# Side-chain choices in a nanobody against a Micromonospora DUF4304 protein

A surface that mixes aromatic rings with charged and polar groups makes competing demands on a binder. Covering the rings releases water favorably, but any polar group buried along with them needs a new hydrogen-bond partner. The target here, a DUF4304 domain-containing protein from Micromonospora, presents such a surface across its strands and loops.

Target sequence: MGDVRATYRAMLRDDIAPALRALGFSSRYSLPDPESWALLGFQSSRFNTSESLTFTVNLCAVSRLVWESRRREQGHLPEKPSPRTFYGHFVWSCRLGHVMPVDKDVWWNLDEDAEAKGVASEVVAAISAYGLPSLRERL

Starting nanobody: EVQLVESGGGLVQPGRSLTLSCAASGFDFSTAEMGWYRQAPGKQRELVAAINGEITYYADSVKGRFTISRDNAKNSIYLQMNSLRPEDTALYYCAAADGFDDLMYWGQGTQVTVSS

Co-folded model of the target and the binder:
Amino acid sequence: MGDVRATYRAMLRDDIAPALRALGFSSRYSLPDPESWALLGFQSSRFNTSESLTFTVNLCAVSRLVWESRRREQGHLPEKPSPRTFYGHFVWSCRLGHVMPVDKDVWWNLDEDAEAKGVASEVVAAISAYGLPSLRERL
Amino acid sequence: EVQLVESGGGLVQPGRSLTLSCAASGFDFSTAEMGWYRQAPGKQRELVAAINGEITYYADSVKGRFTISRDNAKNSIYLQMNSLRPEDTALYYCAAADGFDDLMYWGQGTQVTVSS
């Protein structure tokens, strides 16, 4: 059964997660910091099919003090922010493509012809060169 | 408030062309996933085309005949439909998924009828 969702999950587990850990990310892709939340997250398209999957990377950062203040006001906010959720301007958030030189909304595609390791390499390189420095700038 | 307003539908003869437009407001268009669905009488709504950033998708039934495009400056997407066939007759819906929100938004639809 050639479901690209399985290919995508394996790529995240086997190719991307280890590389991001080597760059200093924790599980679930946060940069450890005592005063701030700084995270990235993967987002697969709402328009995917069983044979084609498109995905992107979201970044977010906010001071823990500001986040906890808002959690006291809004009872269902999670312990840490989600990079897939817009919380308003008190959380910095950005698509990875907009911190890259191209400054556009960048997505990657997996299909039966795509080499998952090659796609993973491109994504990790973009995170290392542009995503990680942008998150560190917000610490 | 999210709004998606389709236009450009109509009655056309087989083999002719038609361009649909969808103007969007109420969300961050530049990071949104956008697409076109259609629903023919008695059938389920089906995805026709989608565009995420510069990446496009097309259903097999329309590949080579339909082209989706987006203009972020005008907060709009378009569907160029060439070589129209009677089986393309349907109500065509603009759809959006805001990149930070788990909801899909829908327009009211624009009717395309392909008949001699």

All structures and binding effects here are computed rather than measured, and they may be mistaken.

In the starting model, the binder's Tyr37, Leu47, Ala50, Ala95 and Met104 gather around target Phe47. The binder's Glu33 and Asn52 hydrogen-bond to target Ser45 and, with Ile55, lie against target Trp107. Binder Phe100, in the third complementarity-determining region (CDR3), reaches the target loop around Phe86. Each trial makes one swap in the working design, the best variant up to that point, and is judged against it.

Trial 1. Thr31Ile, in CDR1, greatly improves predicted binding. Threonine rests against target Arg95 and hydrogen-bonds to it through the backbone, and isoleucine does the same, so the contacts alone do not explain the gain. One possibility is that the larger hydrocarbon side chain better covers the aliphatic stem of the arginine. Ile31 enters the working design.

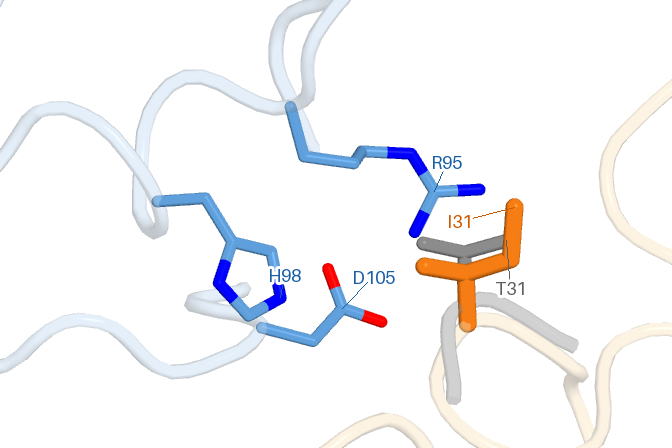
Thr31Ile beside target Arg95, His98 and Asp105, with the old side chain in gray, the new one in orange and target residues in blue. Dashes in these pictures mark polar contacts in a single prediction; the text goes by what most predictions agree on, which may be fewer bonds.

Trial 2. With Ala50Met, in CDR2, predicted affinity is lower. Both side chains touch target Phe47. Nearby, binder Asn52 gains a hydrogen bond to target Thr54, while binder Ile55 loses contact with that threonine. Methionine often suits an aromatic neighbor, but these shifts suggest that its extra length disturbs the local fit. Ala50 stays.

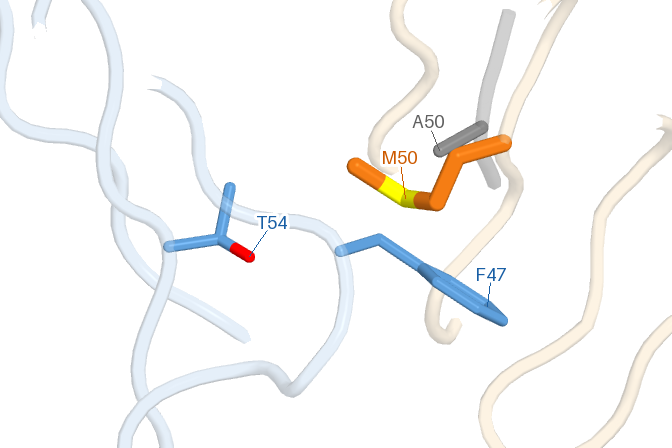
Ala50Met with target Phe47 and Thr54.

Trial 3. Ala50Arg, at the same position, is expected to give a weaker binder. Arginine keeps alanine's contact with target Phe47 and adds hydrogen bonds to the target's Phe47 and Ser52 backbones and its Ser52 and Thr54 side chains. A backbone hydrogen bond from binder Gly99 to target Gln43 also appears. These additions probably fail to repay the cost of fitting a large charged group into the interface and stripping away its water. The swap is set aside.

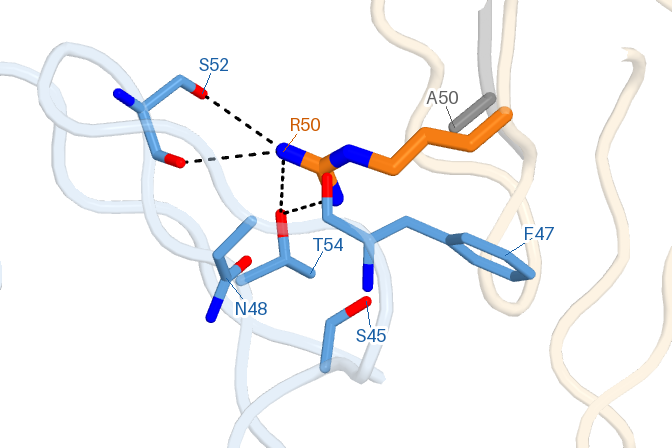
Ala50Arg among target Ser45, Phe47, Asn48, Ser52 and Thr54.

Trial 4. Gly53Tyr, in CDR2, sharply reduces predicted binding. The glycine only grazes target Asp105 and Trp107. The tyrosine variant cannot be placed reliably on the target, so its contacts are unknown. The loop may need a backbone conformation that glycine adopts easily, or there may be no room for a ring. Gly53 is retained.

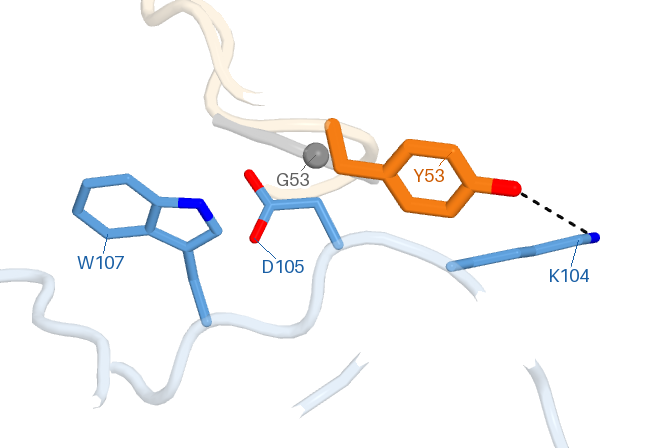
Gly53Tyr near target Lys104, Asp105 and Trp107.

Trial 5. The CDR2 variant Ile55Tyr is predicted to bind worse. Isoleucine lies against target Thr54 and Trp107. Tyrosine keeps the Thr54 contact and reaches target Asn109, with which it forms a hydrogen bond, but it leaves Trp107. Binder Asn52 also gains a hydrogen bond to Thr54. Nonpolar contact with the tryptophan appears to be worth more than these polar links, which must compete with water. Ile55 stays.

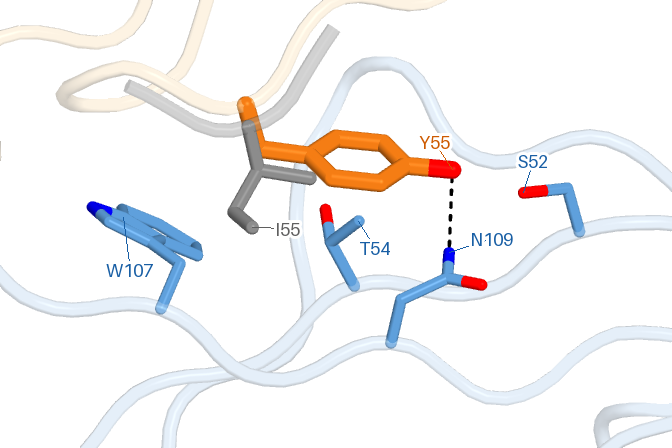
Ile55Tyr with target Ser52, Thr54, Trp107 and Asn109.

Trial 6. Predicted affinity is much lower with Ala96Trp, at the base of CDR3. Neither residue makes a persistent contact with the target, but the neighbors change. Binder Ala95 loses target Phe47 as binder Ala97 gains it, and binder Glu33 no longer lies against target Arg46. The bulky indole probably distorts the binder's own structure, and the disturbance spreads to the interface. The working design keeps Ala96.

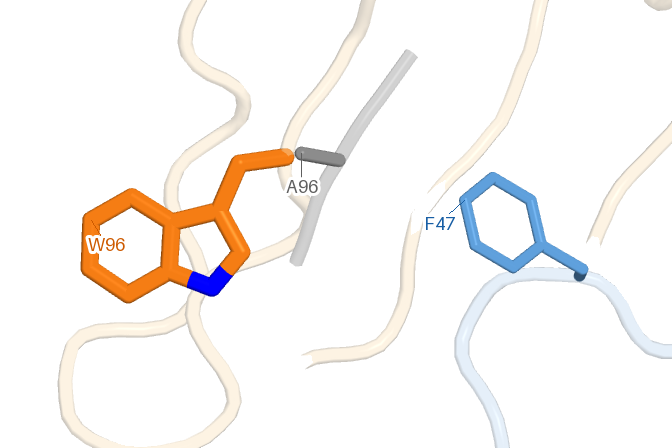
Ala96Trp shown with target Phe47.

Trial 7. Asp98Pro, in CDR3, is expected to make a stronger binder. Neither aspartate nor proline touches the target consistently, so no direct contact accounts for the result. Proline restricts backbone rotation and may hold the loop nearer its bound shape, lowering the entropic cost of binding. Removal of the negative charge could also contribute. Pro98 joins Ile31 in the working design.

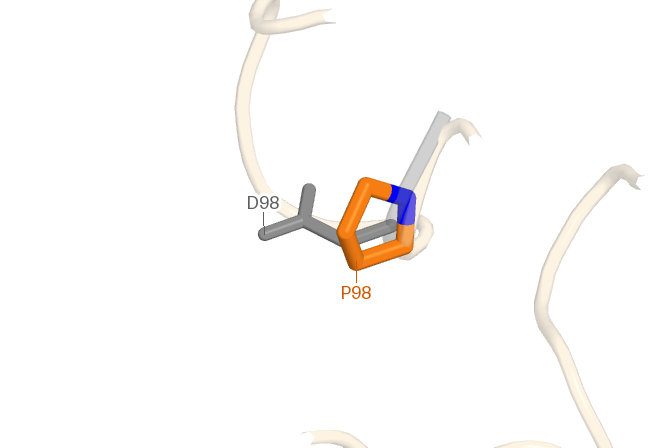
Asp98Pro, with no target residue close enough to be drawn.

Trial 8. Gly99Asp, at the next CDR3 position, lowers predicted affinity. Glycine's backbone hydrogen-bonds to target Gln43, whereas aspartate merely brushes target Arg46 and Arg84. The binder rearranges around Arg46: Glu33 gains a salt bridge to it, Ala97 and Pro98 gain backbone hydrogen bonds, and Asp102 loses its own. Binder Phe100 also parts from target Phe86. The added side chain seems to push the loop onto a less favorable path, and Gly99 is kept.

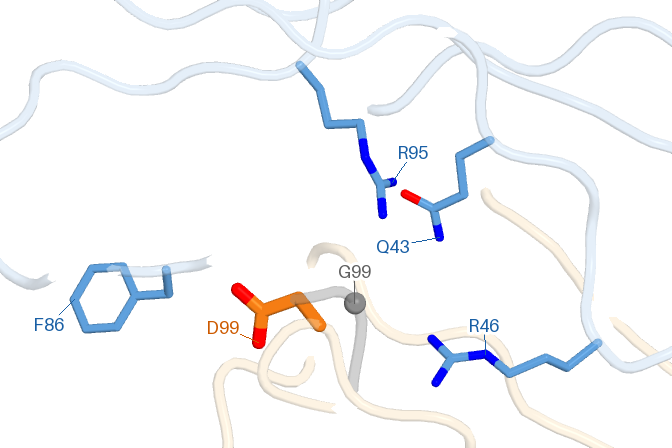
Gly99Asp amid target Gln43, Arg46, Phe86 and Arg95.

Trial 9. With Glu33Val, in CDR1, the nanobody is predicted to bind far worse. Glutamate hydrogen-bonds to target Gln43, Ser45 and the backbone of Arg46, while fitting against Ser45, Arg46, Phe47 and Trp107. No dependable model of the complex emerges with valine. Short and nonpolar, it cannot make those side-chain hydrogen bonds, which is the likely reason for the loss. Glu33 remains.

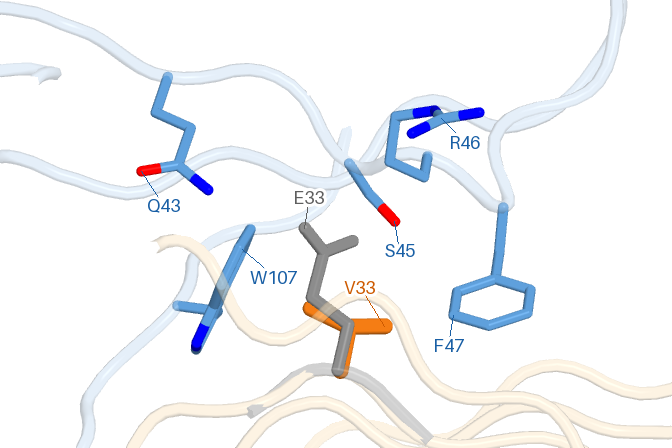
Glu33Val laid onto the earlier design's pose, with target Gln43, Ser45, Arg46, Phe47 and Trp107.

Trial 10. Asn52Ser, in CDR2, leaves predicted binding essentially unchanged. Asparagine hydrogen-bonds to target Ser45 and touches target Thr54 and Trp107. Serine retains only the Trp107 contact, and binder Glu33 loses its hydrogen bond to target Gln43. The lost interactions apparently bring little net benefit, as can happen when water is an equally good partner. With no gain from the swap, Asn52 stays.

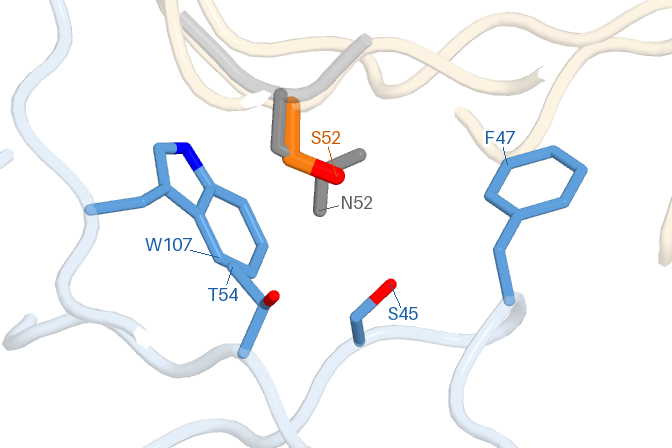
Asn52Ser beside target Ser45, Phe47, Thr54 and Trp107.

Trial 11. Predicted affinity is about the same after Phe100Thr, in CDR3. The phenyl ring spans target Thr85, Phe86 and Ser93, while threonine reaches only Phe86. The shrinking footprint does not explain the level result, but it suggests that the ring contributes less in this design than its size would imply. Phe100 is carried forward.

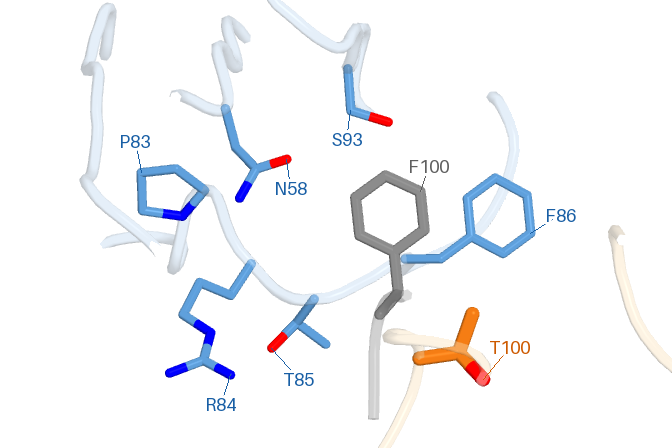
Phe100Thr with target Asn58, Pro83, Arg84, Thr85, Phe86 and Ser93.

Trial 12. Ala50Ile, in CDR2, is expected to give a much weaker binder. Isoleucine still touches target Phe47, but binder Leu47 loses its contact with that ring. Binder Asn52 also leaves target Thr54, and binder Glu33 loses its hydrogen bond to target Gln43. Methionine, arginine and isoleucine all fare worse than alanine despite their different chemistry, which points to a size limit. Isoleucine may be the hardest to accommodate because it branches next to the backbone. Ala50 is again retained.

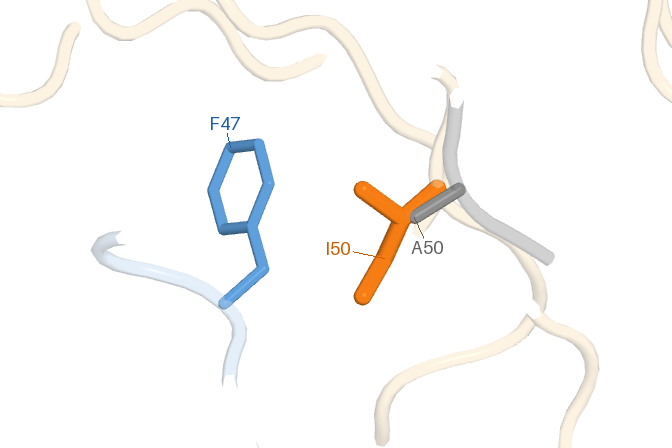
Ala50Ile next to target Phe47.

Trial 13. Glu33Trp, in CDR1, greatly reduces predicted binding. The swap removes the carboxylate that bonds to target Gln43, Ser45 and Arg46, and the variant's position on the target is too uncertain to assign new contacts. Since both small valine and large tryptophan do badly, the position probably needs glutamate's combination of a slender stem and a hydrogen-bond-accepting tip. Glu33 stays.

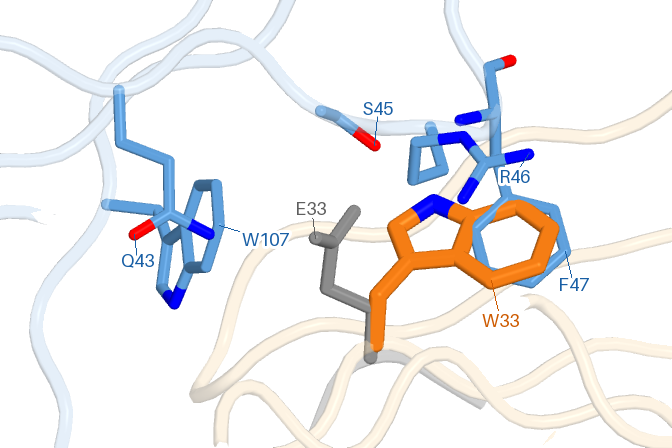
Glu33Trp superimposed on the earlier design's pose, with target Gln43, Ser45, Arg46, Phe47 and Trp107.

Trial 14. The CDR2 swap Asn52Gly makes predicted affinity far lower. Glycine gives up asparagine's contacts with target Ser45 and Thr54 and scarcely reaches Trp107. Binder Glu33 loses its bond to target Gln43 and binder Tyr57 leaves target Ser52, although binder Ile55 gains contact with target Trp108. Serine lost the same hydrogen bonds without penalty, so the likelier causes are weaker contact with Trp107 or a loop made too flexible by adjacent glycines. Asn52 is kept.

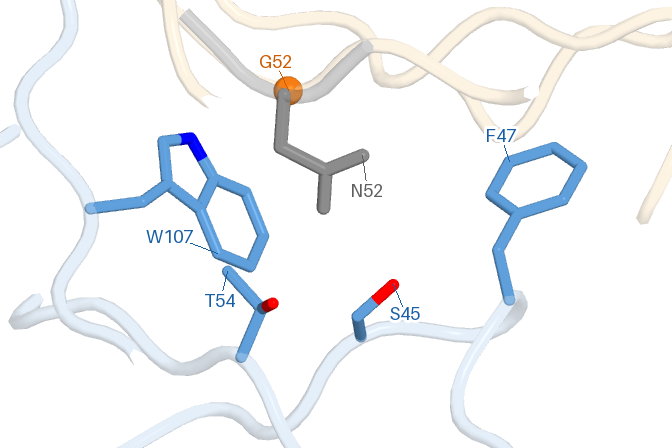
Asn52Gly with target Ser45, Phe47, Thr54 and Trp107.

Trial 15. With Ile55Leu, in CDR2, the nanobody is predicted to bind about as well as before. Leucine preserves isoleucine's contacts with target Thr54 and Trp107 and extends to Trp108 and Asn109, while binder Phe100 loses target Phe86. Set beside the tyrosine result, this suggests that an aliphatic side chain against Trp107 matters more than its exact branching. The working design keeps Ile55.

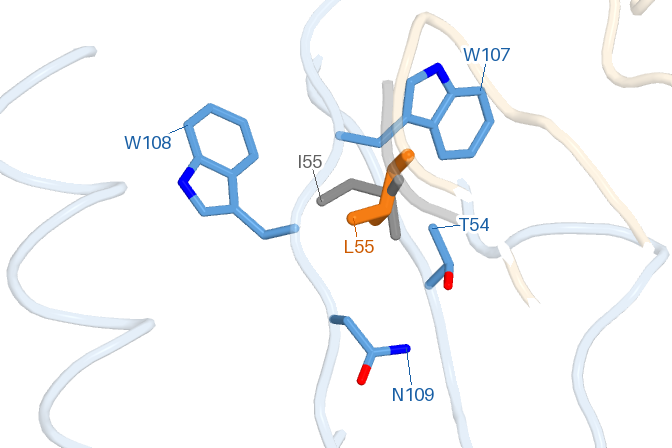
Ile55Leu alongside target Thr54, Trp107, Trp108 and Asn109.

Trial 16. Asp101Ser, in CDR3, improves predicted binding. Aspartate has no lasting target contact, whereas serine forms a backbone-to-backbone hydrogen bond with target Arg84. Binder Phe100 gains a bond of the same kind with target Phe86 and also touches target Cys94. Binder Tyr57 and Met104 lose contact with target Ser52 and Arg46, respectively. Because the new bonds use the main chain, the small neutral side chain probably acts indirectly, letting CDR3 settle along the target loop. Ser101 is adopted.

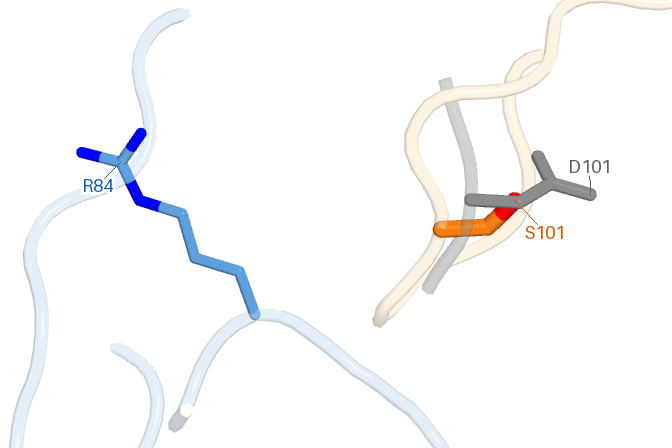
Asp101Ser beside target Arg84.

The best design of the series carries Thr31Ile + Asp98Pro + Asp101Ser. It is predicted to bind far better than the starting nanobody, and its interface is modelled with confidence.

Final nanobody: EVQLVESGGGLVQPGRSLTLSCAASGFDFSIAEMGWYRQAPGKQRELVAAINGEITYYADSVKGRFTISRDNAKNSIYLQMNSLRPEDTALYYCAAAPGFSDLMYWGQGTQVTVSS

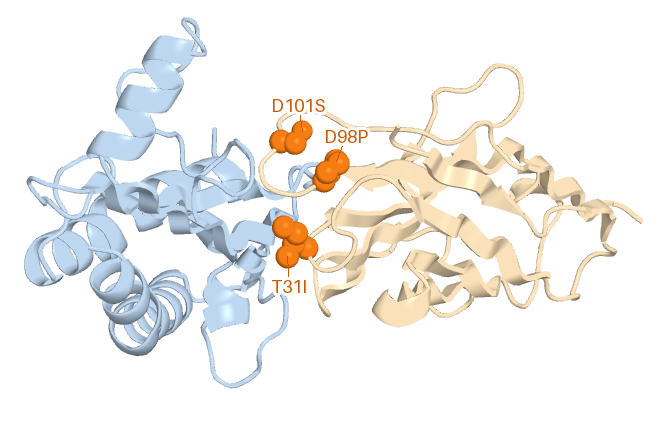
The whole final complex, with the target in pale blue, the binder in pale orange and the side chains that differ from the start as orange spheres.

Against this target, the predictions favor a binder that encloses target Phe47 without crowding it. The binder's Tyr37, Leu47, Ala50, Ala95 and Met104 form that enclosure, and position 50, the only one of them varied, does best when small. Beside it, binder Glu33 supplies polar partners for target Gln43, Ser45 and the Arg46 backbone. Target Trp107 is best served by a compact polar residue at binder position 52, asparagine or serine, and an aliphatic one at 55, isoleucine or leucine. Binder Glu54 pairs with target Lys104, although the value of that salt bridge is untested.

Around this center, the predictions favor isoleucine at binder position 31, against target Arg95, and a CDR3 with Pro98, Gly99 and Ser101, whose backbone can pair with target Arg84 and Phe86. Position 100 accepts phenylalanine or threonine, at least while Asp101 is present. The swaps to avoid in the binder are added bulk at 50, 53 or 96, aspartate at 99, a hydrophobic replacement for Glu33, glycine at 52 and tyrosine at 55. Several variants gain hydrogen bonds and still lose predicted affinity, so a new bond should be weighed against the fit it disturbs.